# Mutating a nanobody against a CopG domain protein

The target is a bacterial ribbon-helix-helix protein containing a CopG domain.

Target sequence: MTLNLTDAEMRVLEELCAKKDLSKTALLRQALRLYQVVEARLEKGDKLFFEDDRTKEKAEVMML

Starting nanobody, numbered sequentially: QVQLQESGGGLVQAGGSLRLSCAASGTDISKNETGWYRQAPGKERELVAGILDDVLLLYADSVKGRFTISRDNAKNTVYLQMNSLKPEDTAVYYCAVLEYLGLSPEDNKEYWGQGTQVTVSS

A model of the two together, with the target as the first chain:
Amino acid sequence: MTLNLTDAEMRVLEELCAKKDLSKTALLRQALRLYQVVEARLEKGDKLFFEDDRTKEKAEVMML
Amino acid sequence: QVQLQESGGGLVQAGGSLRLSCAASGTDISKNETGWYRQAPGKERELVAGILDDVLLLYADSVKGRFTISRDNAKNTVYLQMNSLKPEDTAVYYCAVLEYLGLSPEDNKEYWGQGTQVTVSS
């Protein structure tokens, strides 16, 4: 399996790996697990929100 | 250079509808976070609706169910369909494009339109 990333995507991947002290493989597996859990919870009817820390206003996140 | 041109604002009676458009140039909206923000007099600018690629949509609680964000990637244009308008929706509406070039705030670019006035009369 080959994954081709843009330069911008590769830069973000490298920054995240450095920040979290993970290999690229470990990070991608973690990202997939996170996405799986979020999708599963939304399918069950849970809601996901961003809350603006300054105003405390919430925006509902709808995964596509 | 990035340019955002909003249109579709105006005066409408409560319960009415408006459709805002934002034509973008110099950036590809299909690969960036694009959205609508609004600012009423004396209030801070707030997110109304957002779309990030094919990943997610965002809606403020106050507009959920009444407003719909969409885009036409071929026209590089984002839309906000506003239904069941209320006087509290009165504000200047801004189109924004957020280009995420890294994880640090200084790595990101924000581009804003000049705003379009929406006035909802009772």

All structures and binding effects described here were computed, not measured.

## L57V

The binder's Leu57, in CDR2, made a backbone hydrogen bond with target Met62 and packed against target Leu64. Valine underperformed the starting design in silico. No reliable pose emerged; the shorter side chain may have covered Leu64 less well.

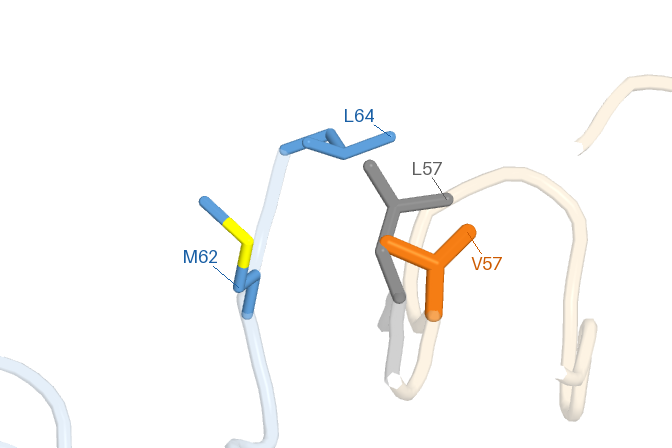
L57V beside target Met62 and Leu64, with the old side chain gray, the new one orange and target residues blue. Throughout, dashed lines are the polar contacts of just the one model drawn; only those that persist from model to model count as bonds in the text.

## P105R

Pro105, in CDR3, had no persistent contact with the target. Arginine gave a predicted gain, and this design became the incumbent. Arg105 formed no lasting contact either, so the interface offered no direct explanation.

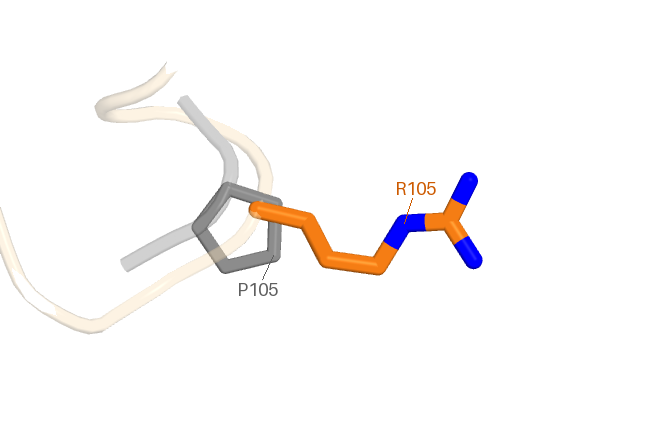
P105R, with no target residue close enough to draw.

## V55R/L56I/L98I/L103V

In CDR2, Val55 shared a backbone hydrogen bond with target Leu64, and Leu56 lay against target Val61 and Met63. In CDR3, Leu98 had no steady partner, while Leu103 hydrogen-bonded through its backbone to target Glu15 and packed against Glu15 and Leu16.

The calculation favored the combination, and all four mutations were carried forward. Arg55 and Val103 preserved the earlier contacts, Ile56 retained only Met63, and Ile98 stayed unengaged. No single mutation could be credited.

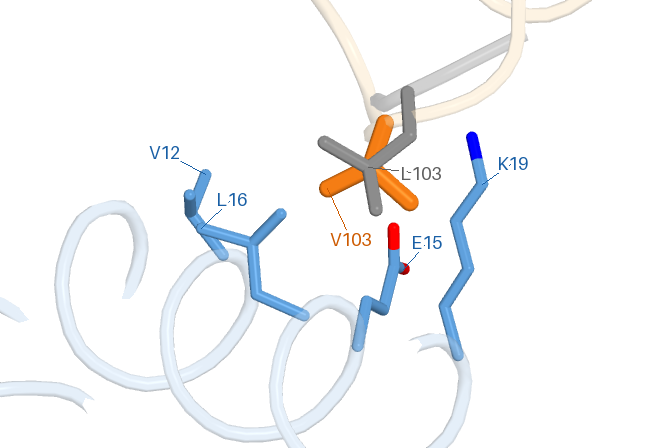
L103V beside target Val12, Glu15, Leu16 and Lys19.

## L52N/L57R/G102S/D107E

The binder's Leu52 grazed target Phe50, and Leu57 engaged target Met62 and Leu64. Gly102 brushed target Glu15, which also lay near the like-charged Asp107.

The result was a large predicted loss. The complex could not be modelled reliably. Replacing two leucines with polar residues beside hydrophobic partners was a plausible cause, though the CDR3 mutations may have contributed.

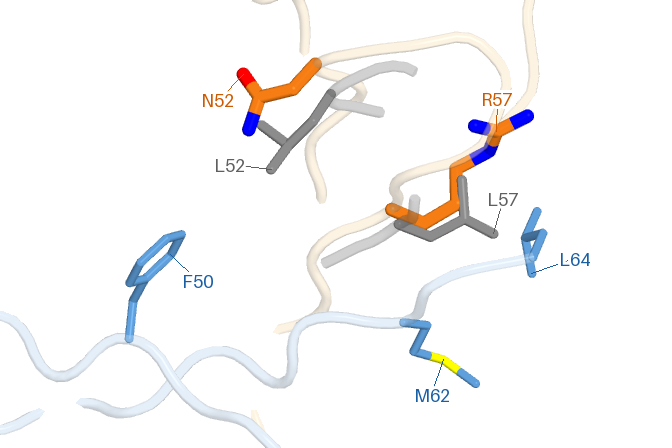
L57R and L52N near target Phe50, Met62 and Leu64.

## D54P

Asp54, in CDR2, made only glancing contact with target Leu64. Proline was predicted to be neutral and was not adopted. It grazed the same residue, suggesting that the aspartate contributed little.

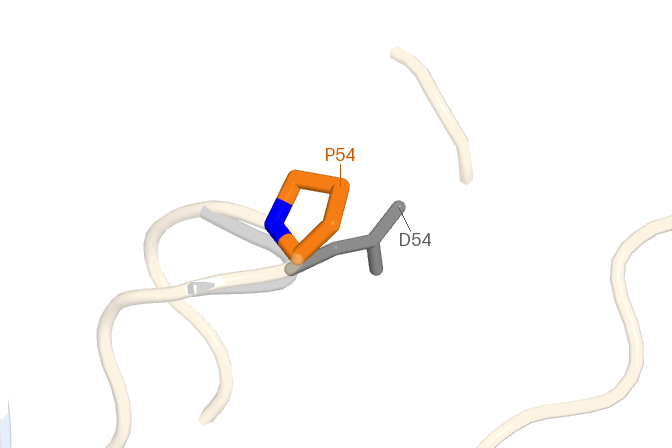
D54P, with no target residue within drawing range.

## L58P/D107S

The binder's Leu58 rested on target strand residues Phe50 and Val61, while Asp107 sat near target Glu15. This pair was predicted to be strongly deleterious, and no dependable pose was found. Proline probably disrupted both the hydrophobic packing and the shape of the binder's strand, although neither mutation was tested alone.

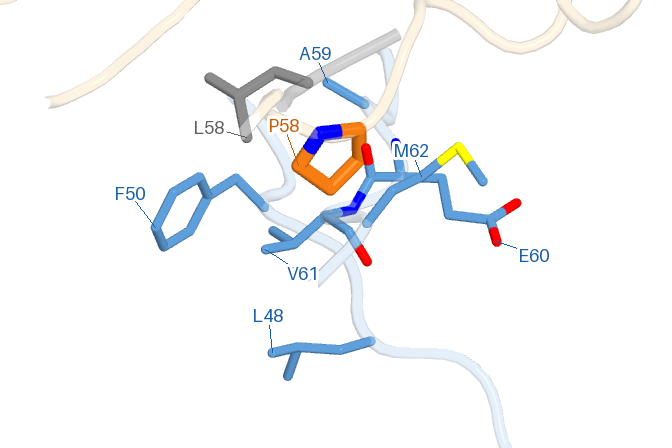
L58P laid onto the earlier design's pose, near target Phe50, Ala59 and Val61.

## L57P

Leu57 still held target Met62 by its backbone and target Leu64 by its side chain. Proline fell far below the incumbent in silico, and its binding mode remained uncertain. Proline lacks an amide hydrogen and restricts the backbone, which likely made it a poor fit for pairing with the target's strand.

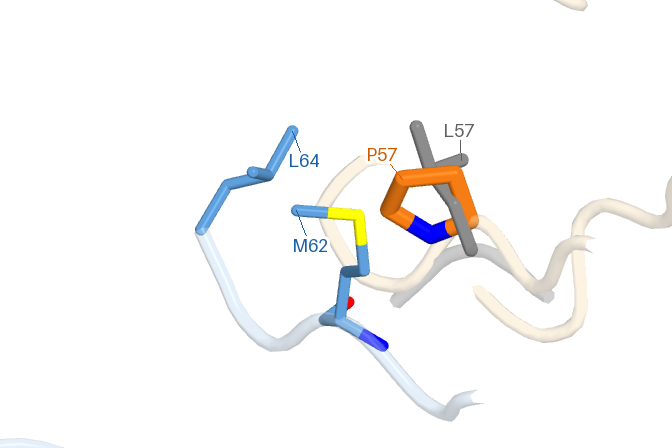
L57P laid onto the earlier design's pose, beside target Met62 and Leu64.

## D53A/E106R

Neither Asp53 in CDR2 nor Glu106 in CDR3 touched the target consistently. Replacing both was predicted to be beneficial, giving a new incumbent. The new residues also lacked steady contacts, but the binder's Leu58 gained packing against target Ala59. A subtle shift in fit or the removal of negative charge may have helped.

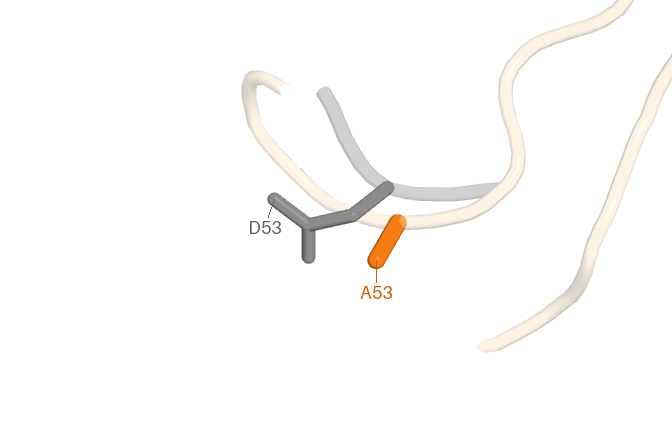
D53A, with no target residue near enough to show.

## R55G/K109R

The binder's Arg55 now packed against target Leu64 as well as bonding to its backbone; Lys109 in CDR3 had no regular partner. The calculation disfavored this design.

Gly55 kept the hydrogen bond but lost the packing, and framework Asp61 lost its backbone bond with target Lys58. Glycine's flexibility may have loosened the strand pairing, though K109R could not be excluded as a cause.

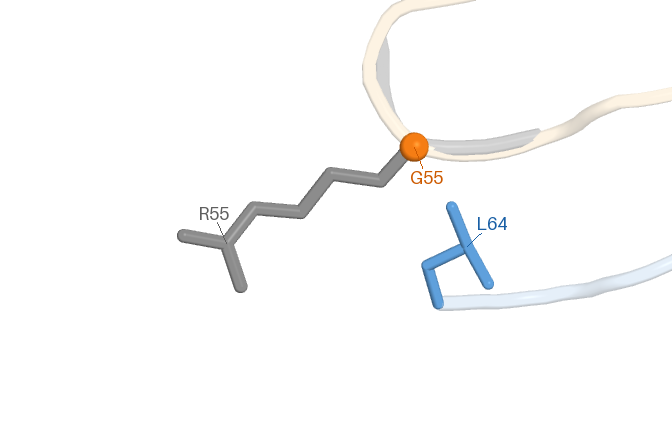
R55G beside target Leu64.

## K31D/R55N/R106D/N108S

Of these binder residues, only Arg55 steadily engaged the target, at Leu64; Lys31 in CDR1 and Arg106 and Asn108 in CDR3 did not. The design underperformed the incumbent in silico.

Asn55 kept both Leu64 contacts and added a hydrogen bond to target Tyr35, while the other three remained unengaged. The binder's Val103 lost its packing on target Glu15. The marked shift toward negative charge may have outweighed the extra bond.

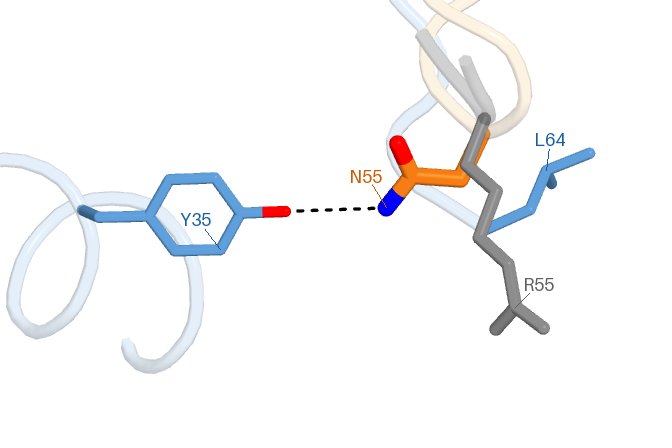
R55N beside target Tyr35 and Leu64.

## I56L/L57Y/L101M/G102S

The binder's Ile56 packed against target Met63, and Leu57 engaged target Met62 and Leu64. In CDR3, Leu101 made a backbone hydrogen bond to target Arg11, and Gly102 skimmed target Glu15. Together the mutations produced a predicted loss.

Leu56 and Tyr57 preserved their contacts. Met101 merely grazed Arg11, and Ser102 lightly touched target Arg11, Val12 and Glu15. The lost hydrogen bond may have mattered, even though the binder's Asp107 no longer lay close to Glu15.

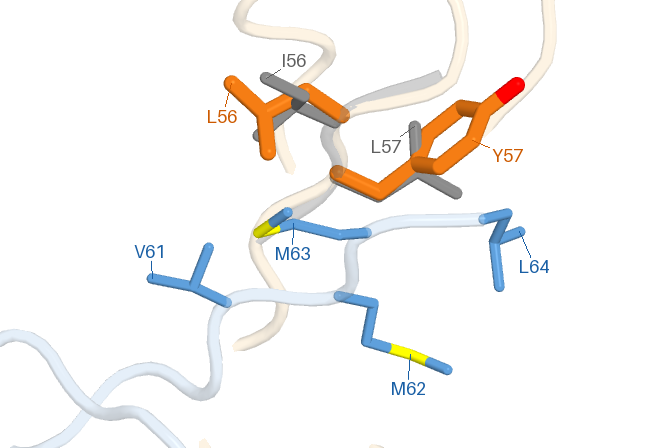
L57Y and I56L along target Val61, Met62, Met63 and Leu64.

## N32H

Asn32, in CDR1, made no sustained target contact. Histidine brought no clear predicted change, so the incumbent stayed. His32 was equally unengaged, consistent with a position outside the interface.

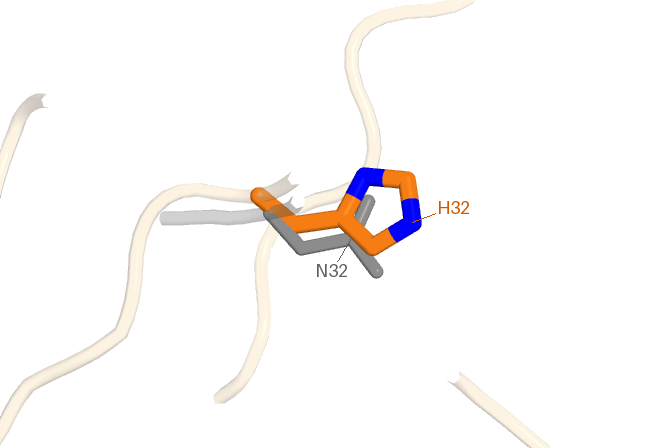
N32H, with no target residue close enough to appear.

## N32H/N108A/K109N

Like Asn32, the CDR3 residues Asn108 and Lys109 had no stable target partners. This design outperformed the incumbent in silico and replaced it.

None of the new residues gained a steady contact, but the binder's Asp107 was no longer close to target Glu15, possibly easing repulsion. Since N32H alone had been neutral, the CDR3 mutations probably contributed, separately or in combination.

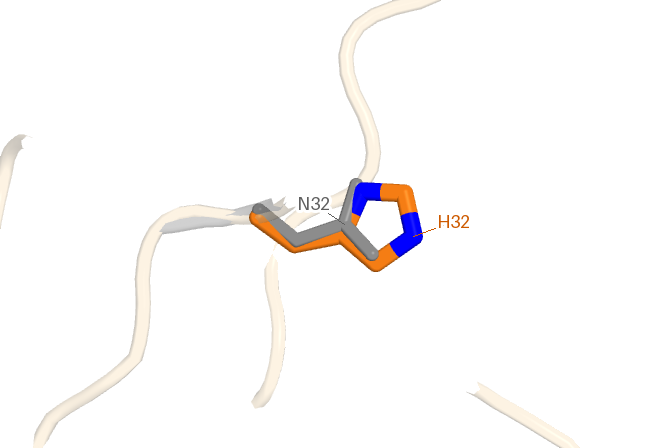
N32H in the triple mutant, with no target residue in drawing range.

## R55K

The binder's Arg55 met target Leu64 through both a backbone bond and packing. Lysine was predicted to be neutral and was not kept. It preserved both contacts, and the binder's Ile56, whose contact had faded, again packed against target Met63. Either long, basic side chain apparently served.

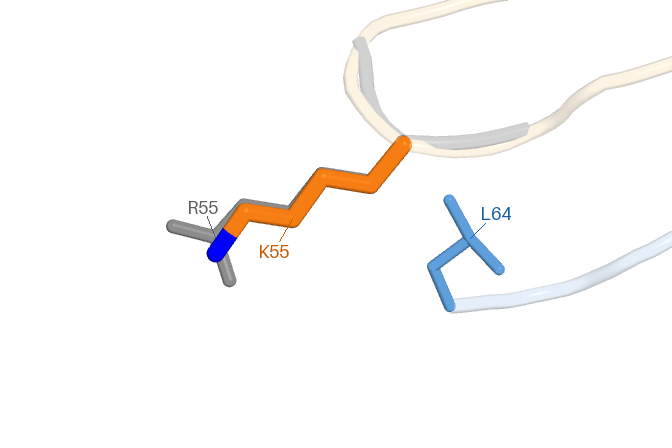
R55K beside target Leu64.

## L57I/V103M/S104K

The binder's Leu57 engaged target Met62 and Leu64, Val103 held target Glu15 and Leu16, and Ser104 brushed Glu15. These mutations were disfavored by the calculation.

Ile57 kept its contacts, Met103 additionally reached target Lys19, and Lys104 had no steady partner. Framework Lys64 also moved clear of the like-charged target Lys47. The contacts did not explain the loss, although isoleucine branches near the backbone, as did the unfavorable Val57.

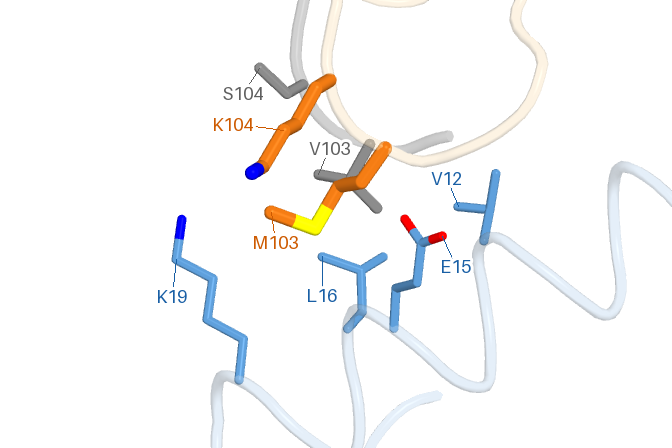
V103M and S104K near target Val12, Glu15, Leu16 and Lys19.

## I56T/Y59N

In CDR2, Ile56 lightly touched target Val61, Met62 and Met63, while Tyr59 shared a backbone bond with target Glu60 and lay against Met62. A large predicted loss followed.

Thr56 packed against Met63, and Asn59 kept both contacts. However, the binder's Arg55 lost its bond to target Leu64, Leu57 lost its packing there, and Leu58 no longer packed against target Ala59. More polar side chains may have weakened the whole strand's fit.

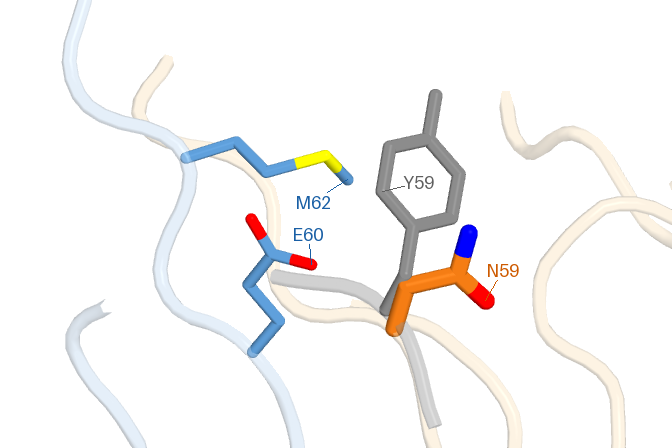
Y59N beside target Glu60 and Met62.

## R55S/L57G/G102D/V103T

The binder's Arg55 and Leu57 both packed against target Leu64, with backbone bonds to Leu64 and Met62 respectively. Gly102 grazed target Glu15, and Val103 engaged Glu15 and target Leu16.

The calculation strongly disfavored this set and yielded no trustworthy pose. Removing packing surface in CDR2 while placing an acid near Glu15 probably damaged both contact regions.

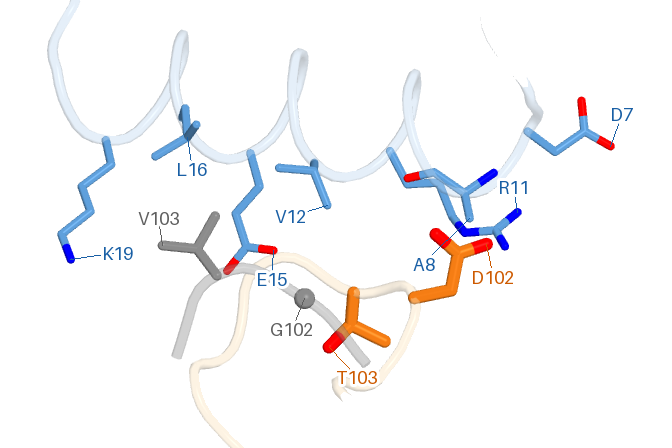
V103T and G102D laid onto the earlier design's pose, near target Arg11, Val12, Glu15 and Leu16.

## Y59F

The binder's Tyr59 paired with the backbone of target Glu60 and packed against target Met62. Phenylalanine performed about as well in silico, leaving the incumbent in place. Both contacts persisted, and the binder's Ile56 gained packing on target Met63. The tyrosine hydroxyl appeared dispensable.

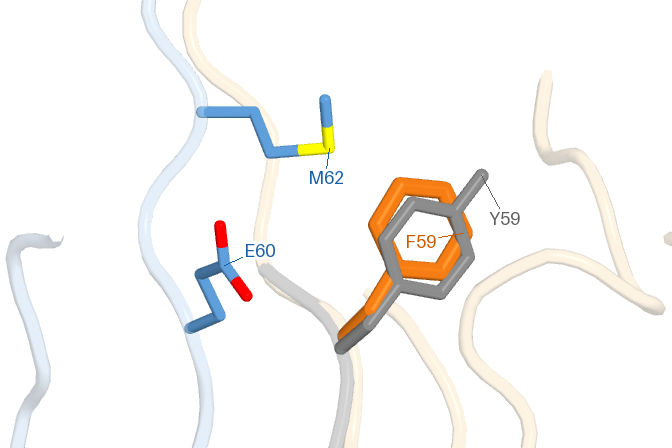
Y59F beside target Glu60 and Met62.

## The final design

The best design carried N32H/D53A/V55R/L56I/L98I/L103V/P105R/E106R/N108A/K109N. It far outperformed the starting nanobody in silico, with a confidently predicted interface.

Final sequence: QVQLQESGGGLVQAGGSLRLSCAASGTDISKHETGWYRQAPGKERELVAGILADRILLYADSVKGRFTISRDNAKNTVYLQMNSLKPEDTAVYYCAVIEYLGVSRRDANEYWGQGTQVTVSS

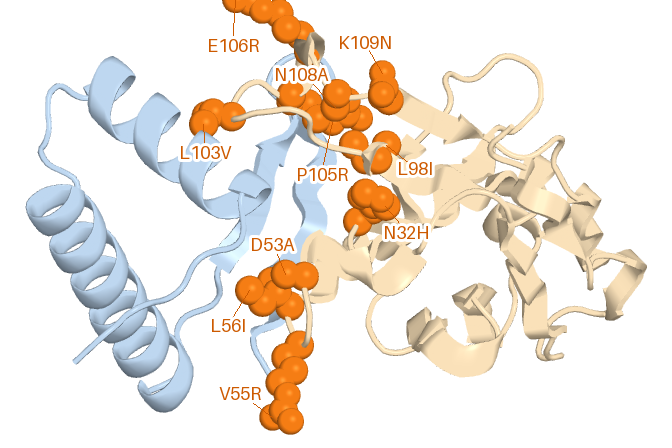
The final complex, with the target pale blue, the binder pale orange and side chains that differ from the start as orange spheres.

## What the predictions favor against this target

The predictions favored strand pairing, with the binder's Arg55, Leu57, Tyr59 and Asp61 making backbone bonds to target Leu64, Met62, Glu60 and Lys58, respectively. Along this stretch, they supported arginine or lysine at 55, leucine at 57, leucine at 58 against target Phe50, Ala59 and Val61, and an aromatic ring at 59 over target Met62.

In CDR3, a compact hydrophobic valine at 103 suited the target helix at Glu15 and Leu16. Framework Glu44 and Lys64 supplied salt bridges to target Arg54 and Glu60, though neither was varied. Several predicted gains came from loop positions without steady contacts, sometimes alongside added positive charge.

The clearest things to avoid were proline or valine at 57; every other replacement there also underperformed in silico, but only in combinations. With the same caveat, the predictions disfavored proline at 58, small polar residues at 56 and 59, and added acidic residues in the loops.